Editing a nanobody against an ABM domain-containing protein

The target was an ABM domain-containing protein from Sphingomonadales: MQNLVFVRFFPKEGAFDRVKAILETMVENTRTEPGCLVYDLYEVKDPEGNGGVLGLVEQYRDDAALLAHREYQYYKDYRATIMDYLRAPIEVNLLNPIDVR

The starting binder was a 120-residue nanobody: EVQLVESGGGLVQAGGSLRLSCAASGFTVSDYPMYWYRQAPGKEREWVAAILEDGKTSYADSVKGRFTISRDNSKNTVYLQMNSLKPEDTAVYYCNVEYWDGSAYEEHYWGQGTQVTVSS

The predicted pose of the binder on its target:
């Protein structure tokens, strides 16, 4: 249960579908990586119940797999492309397990 | 050791300009995403601008067209040129890097900030 990652994306007004499309391409690409265990795309509701935020739950076999993920050209291309459609930088949260099954 | 040192803040009249600098050490500014953030009194820190490894830039809507992020790789420094300043731009401005050194985990390193005050 290594390297669980929470990622949130904050699309600009009118950009939700474009951001979702970019992330759907990332889902296809990332799931081909030998070290990727989980790469799942979600819409995230905030505490006030508003949607419009996209989320990824990611899990990699180990630290080396996560580093390798960041070195693929499609990862770099997605980071460069997606920023035009966001109202804030990508929020990345790395999780250390405390009590997980 | 990763360090970021901001400078160039000050007091300026509305409509004026300032250029902030962020001198980086411990890494090469063109290898990692670099950001400017700001925090006004009583508000949460908000993103202002980004410059990516390949030089692509992005801006918050509130500053687009007025602010320009850039870098000088020979000086290992990132800049924020702020034009047409408004009282709403008053904040502490922070430089930030998404950095990793071979560890699996990216970390955000922050400078100490530089105060920008725009009087009406």
């Amino acid at each position: 249960m290594q390297n669980l990652v929470f990622v949130r994306f904050f699309p600009k007004e009118g950009a939700f579908d474009r951001v979702k499309a970019i992330l759907e391409t990332m889902v296809e690409n990332t799931r081909t990586e030998p070290g990727c265990l989980v790469y799942d795309l979600y819409e995230v509701k905030d505490p006030e119940g508003n949607g419009g935020v996209l989320g990824l739950v990611e899990q990699y076999r180990d630290d080396a797999a996560l580093l390798a993920h960041r070195e693929y050209q499609y990862y770099k291309d997605y980071r460069a492309t997606i920023m035009d459609y966001l109202r804030a930088p990508i929020e990345v949260n790395l999780l250390n397990p405390i009590d997980v099954r | 050791e990763v360090q970021l040192v901001e400078s160039g803040g000050g007091l300026v009249q509305a409509g004026g300009s300032l250029r902030l600098s962020c001198a980086a050490s411990g890494f090469t500014v063109s290898d990692y995403p670099m950001y400017w953030y700001r925090q006004a009194p009583g508000k949460e820190r908000e993103w202002v601008a980004a410059i990516l490894e390949d030089g692509k830039t992005s801006y918050a809507d509130s500053v687009k067209g007025r602010f320009t992020i850039s870098r000088d790789n020979s000086k290992n420094t990132v800049y924020l040129q702020m034009n047409s300043l408004k009282p709403e731009d008053t904040a502490v401005y922070y430089c930030n890097v998404e950095y990793w050194d071979g560890s699996a985990y990216e970390e955000h390193y922050w400078g100490q900030g530089t105060q920008v005050t725009v009087s009406s």

The site took in the target's helical residues L66, L67, R70, R79, A80, M83 and D84, strand residues V92 and L94, and loop residues including K12 and R87 to I90. Both chains are numbered sequentially, without an antibody scheme, and residues belong to the binder unless labelled as the target's. Nothing was measured in the laboratory, so every structure and outcome was a computed prediction. Each round edited the best design so far, called the baseline, and was compared with it.

Round 1 made A50→M in CDR2 and Y105→M in CDR3. A50 had grazed target M83, while Y105 had hydrogen-bonded to target N3 and packed on target L94. Introducing the pair left predicted binding about the same, and the baseline stood. M50 packed on target M83 and P89, but framework W47 lost its contact with target M83. M105 kept the packing without the hydrogen bond. Gains and losses may have cancelled.

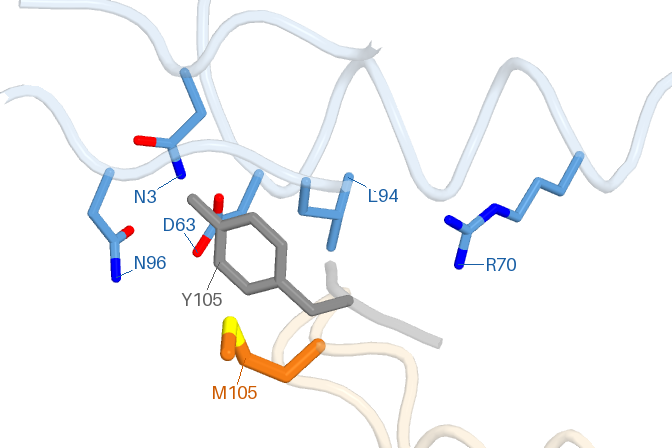
Y105→M near target N3 and L94, with the old side chain in gray, the new one in orange and target residues in blue. These views use one predicted model apiece and draw its polar contacts as dashes; the text follows the consensus of the predictions, so the two can differ.

Round 2 combined P33→D in CDR1, D54→S in CDR2, and E106→V and H108→R in CDR3. P33 had lightly touched target R79, and D54 target A80. E106 had packed on target R70 and V92, forming a salt bridge with the arginine, and H108 had no stable contact. In the model, binding appeared greatly enhanced, and all four edits entered the baseline. D33 formed a salt bridge with target R79, and S58 gained a hydrogen bond to the target M83 backbone, although Y105 lost its own to target N3. V106 only brushed target R70 and L94, R108 brushed target I90, and S54 made no lasting contact. The new charge pair was a plausible cause, but its share was not isolated.

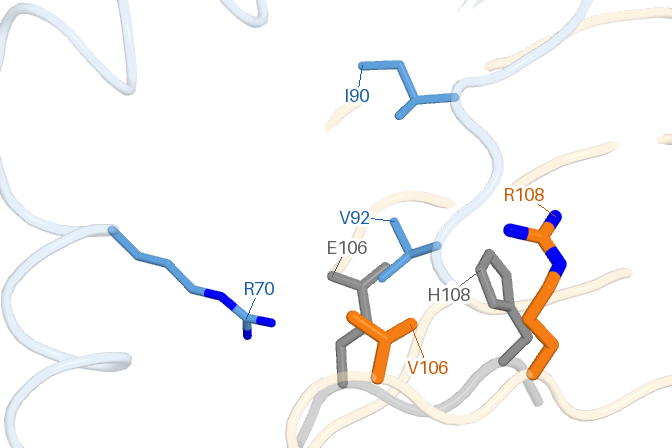
E106→V and H108→R with target R70, I90 and V92.

Round 3 made Y35→L in CDR1 and A50→G. Y35 had packed on target P89, and A50 had lain at the edge of target M83. The predicted change in binding was a decrease, so neither edit was kept. L35 still met the proline, but G50 touched nothing consistently and S58 lost its backbone hydrogen bond. Two smaller side chains may have left this face underfilled.

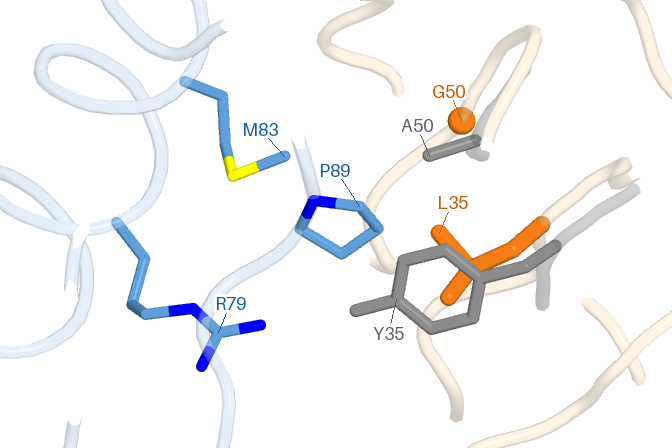
Y35→L and A50→G with target R79, M83 and P89.

Round 4 made D33→Q, K56→I in CDR2, and S103→Y and V106→Q in CDR3. D33 had paired with target R79, and K56 had paired with target D84 while packing on target A80. S103 had glancing contact with target D63, as had V106 with target R70 and L94. Together the edits sharply decreased the binder's predicted affinity and were discarded. The complex could not be modelled reliably, leaving the new contacts unknown. Removing two salt bridges at once was a possible reason.

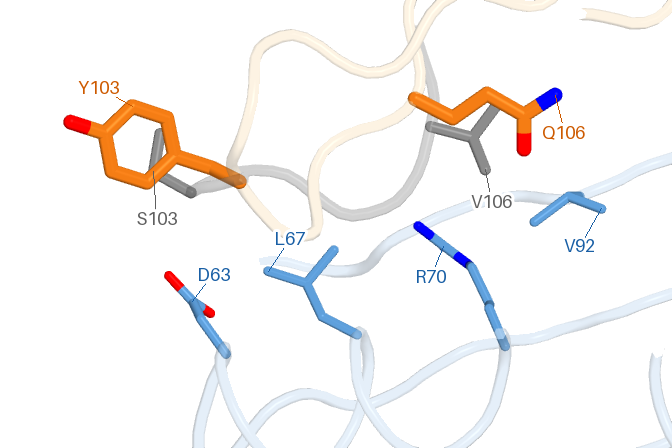
V106→Q and S103→Y with target D63, L67, R70 and V92.

Round 5 made D101→T and G102→R in CDR3. D101 had no persistent contact, and G102 had just reached target L67. Introducing these edits raised predicted binding, and both were carried forward. The new residues only skimmed target L67, but W100 now packed on target L66 and V92, and A104 on target L67. The benefit seemed indirect, with the loop settling more closely on a hydrophobic patch.

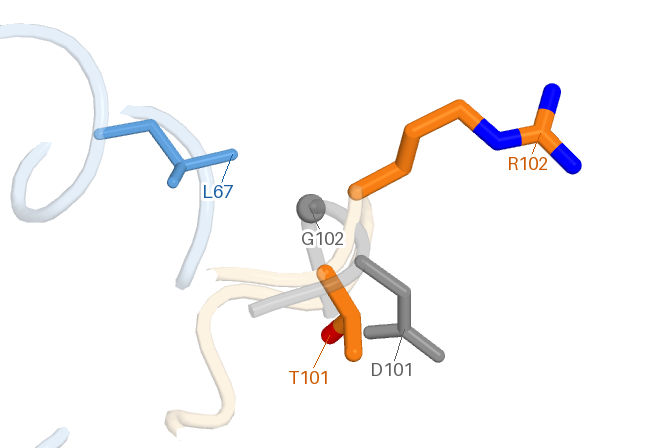
G102→R and D101→T beside target L67.

Round 6 made Y59→K in CDR2 and E98→F in CDR3. Y59 had faint contact with target K12, and E98 with target R70 and R79. Modelled binding appeared severely impaired, and the baseline was retained. F98 packed on target V92, while W100 lost that residue and target L66, and K59 had no stable contact. The phenylalanine may have displaced the tryptophan, and the pair also made the binder more positive near basic target residues.

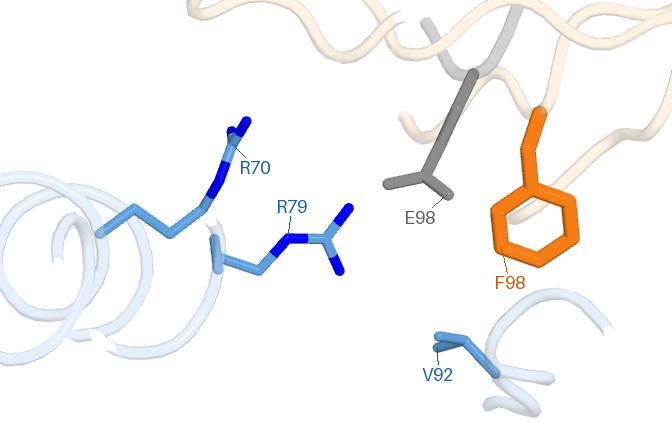
E98→F with target R70, R79 and V92.

Round 7 made Y32→H in CDR1 and Y105→I. Y32 had no regular contact with the target, and Y105 had packed on target L94. The computed effect on binding was an increase, making this design the baseline. H32 also stayed clear of the target, and I105 touched target L94 only lightly. The contacts did not explain the gain.

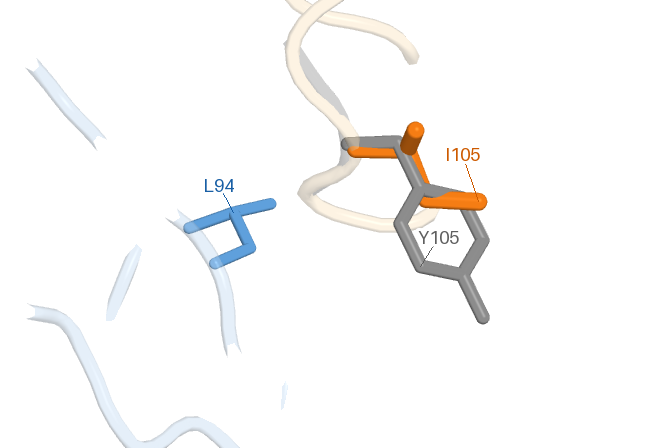
Y105→I beside target L94.

Round 8 made T57→S in CDR2 and R108→H, which restored the starting residue. T57 had grazed target D84, and R108 target I90 and V92. The edits did not appreciably alter predicted affinity and were not adopted. S57 kept its light contact, H108 made none that lasted, and the S58 hydrogen bond moved from the target M83 backbone to target D84. This suggested that R108 contributed little to the current baseline.

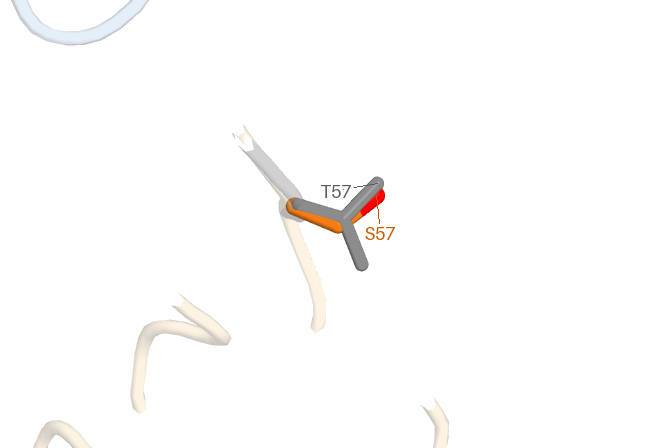
T57→S, with no target residue near enough to be drawn.

Round 9 made S58→R and Y59→N in CDR2. S58 had packed on target M83 and hydrogen-bonded to its backbone, and Y59 had brushed target K12. Introducing the two lowered predicted binding, so the baseline stayed. R58 packed on target M83 and D84 and formed a salt bridge with the aspartate, but the backbone hydrogen bond was gone. N59 had no steady partner, and framework D61 stopped packing on target K12. The added charge pair apparently did not repay these losses.

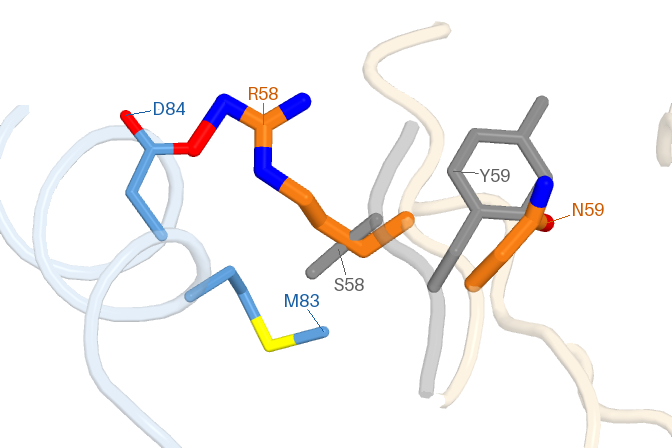
S58→R and Y59→N with target M83 and D84.

Round 10 made T101→I and A104→P in CDR3. T101 had skimmed target L67, while A104 had nestled against target D63, L66 and L67. In the model, binding appeared much weaker, and both edits were dropped. P104 kept the first two contacts, but neither new residue held target L67. W100 lost target L66 and V92, V106 shifted from target L94 to V92, and I105 packed on target L94. Proline's rigid backbone or isoleucine's bulk may have reshaped the loop.

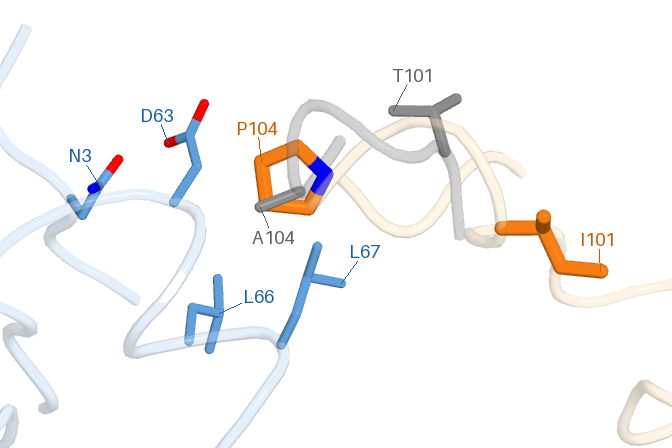
A104→P and T101→I with target N3, D63, L66 and L67.

Round 11 made D33→E and A104→T. D33 had formed the salt bridge to target R79, and A104 had packed on target D63, L66 and L67. The predicted result was a large decrease in binding, leaving the baseline unchanged. E33 preserved the salt bridge, but T104 had no stable contact, W100 lost target L66, and S58 lost its backbone hydrogen bond. E53 newly paired with target R70, and I105 packed on target L94. As in round 10, a larger residue may not have fitted at position 104, though the longer acid could also have shifted the binder.

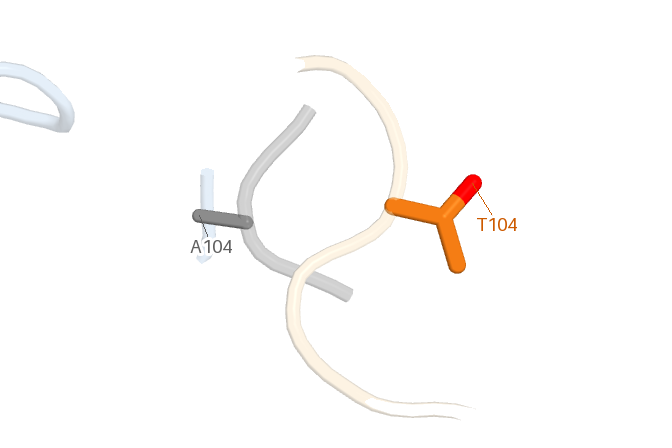
A104→T, with the old binder laid onto the new pose and no target residue near enough to be drawn.

Round 12 combined Y35→V, K56→Y, Y59→R and T101→V. In this baseline Y35 had hydrogen-bonded to target R79 and packed on target P89, and K56 had engaged target A80 and D84. Y59 had lightly touched target K12, and T101 target L67. The set greatly reduced the binder's predicted affinity and was not kept. No dependable binding arrangement emerged, perhaps because valine and tyrosine could not replace the hydrogen bond and salt bridge.

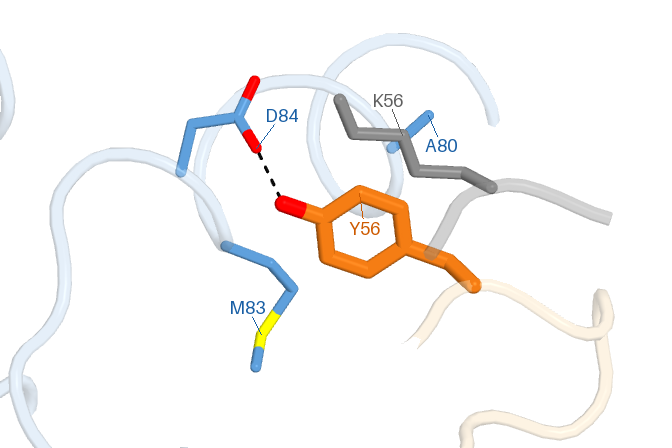
K56→Y with target A80, M83 and D84.

Round 13 made Y35→R and the reversion S54→D. Y35 had contacted target R79 and P89, whereas S54 had no consistent partner. Introducing them lowered predicted binding steeply, and the baseline held. R35 packed on target P89 without the hydrogen bond, D54 grazed target A80, and W100 gained target L94. L52 lost target R79, A104 lost target L66, and S58 lost its backbone hydrogen bond. Placing an arginine beside target R79 may have been repulsive enough to disturb the wider interface.

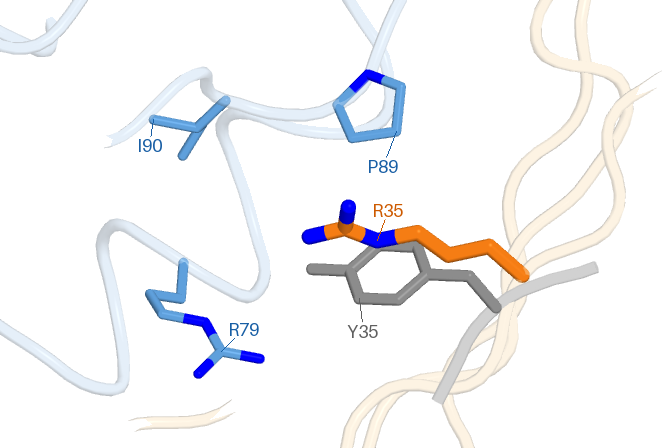
Y35→R with target R79, P89 and I90.

Round 14 made D33→I and K56→H. The old residues had formed salt bridges with target R79 and D84, respectively, and K56 had also rested on target A80. Modelled binding appeared impaired, so the edits were set aside. I33 packed on target R79 and H56 on target A80, but both salt bridges disappeared. Packing and a new pairing of E53 with target R70 seemed insufficient to replace them.

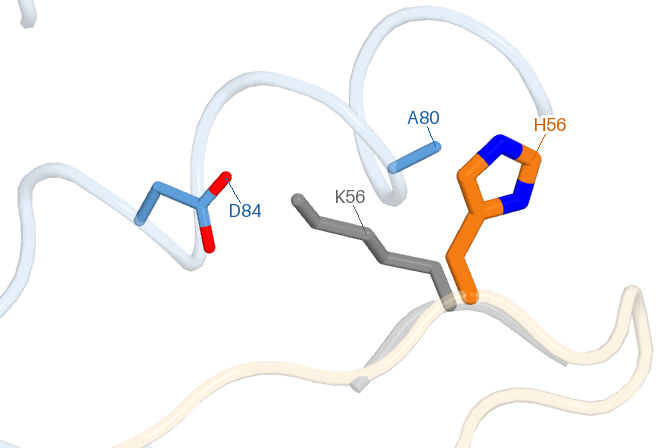
K56→H with target A80 and D84.

Round 15 made K56→I and I105→L. K56 had packed on target A80 and paired with target D84, and I105 had slight contact with target L94. The computed change in binding was a decrease, and the baseline remained. I56 still packed on target A80, and L105 packed more fully on target L94. The missing salt bridge was the likelier cause, consistent with every other replacement of K56.

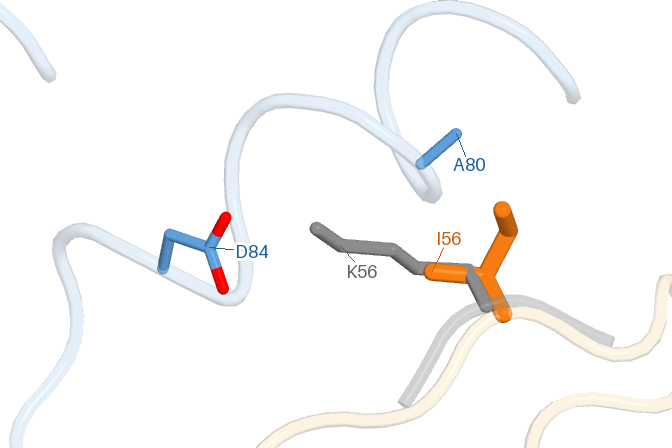
K56→I with target A80 and D84.

Round 16 combined Y35→V, S58→N, T101→F and S103→F. Y35 had contacted target R79 and P89, and S58 target M83, each contributing a hydrogen bond. T101 had brushed target L67, and S103 target D63. These edits markedly decreased the binder's predicted affinity and were discarded. The modelled complex was too uncertain to assign contacts. Disturbed hydrogen bonds or two bulky rings in CDR3 could have been responsible.

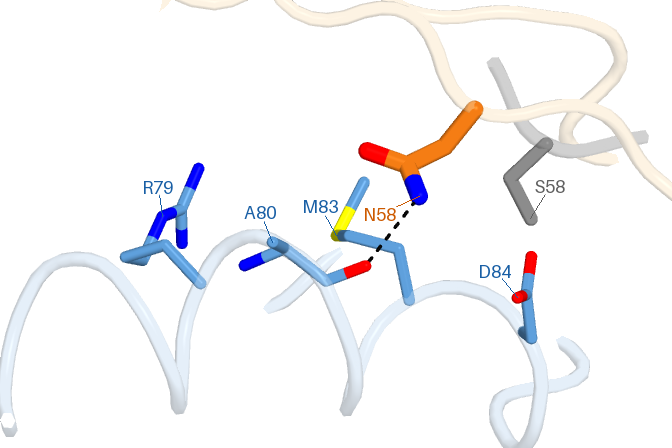
S58→N with target R79, A80, M83 and D84.

The best design overall came from round 7 and carried Y32→H, P33→D, D54→S, D101→T, G102→R, Y105→I, E106→V and H108→R. Its interface was modelled with confidence, and its predicted binding was far better than that of the starting nanobody.

The final sequence was: EVQLVESGGGLVQAGGSLRLSCAASGFTVSDHDMYWYRQAPGKEREWVAAILESGKTSYADSVKGRFTISRDNSKNTVYLQMNSLKPEDTAVYYCNVEYWTRSAIVERYWGQGTQVTVSS

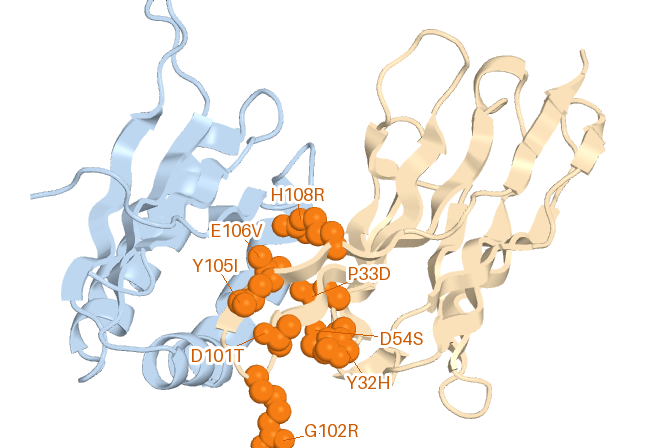
The whole final complex, with the target in pale blue, the binder in pale orange and side chains that differ from the start as orange spheres.

Because edits always came in groups, the preferences of individual positions remained inferences. The predictions favored complementary charges along one helical stretch, with aspartate at binder position 33 facing target R79 and lysine at 56 facing target D84. They also favored tyrosine at 35, reaching both target R79 and P89, and a small hydroxyl side chain at 58 for the target M83 backbone. Framework W47 lay on target R87 to P89 and D61 paired with target K12, though neither was edited. In CDR3, the favored arrangement placed a large aromatic, W100, on target L66, R70 and V92, a small A104 against target D63, L66 and L67, and a hydrophobic V106 on target L94.

The predictions argued against designs that removed the charge at 33 or 56, replaced Y35 or Y59, enlarged position 58 or 104, or put hydrophobic residues at 98 or 101. On this target, they favored preserving the charge pairs and the snug fit of CDR3 over adding contacts with bulkier side chains.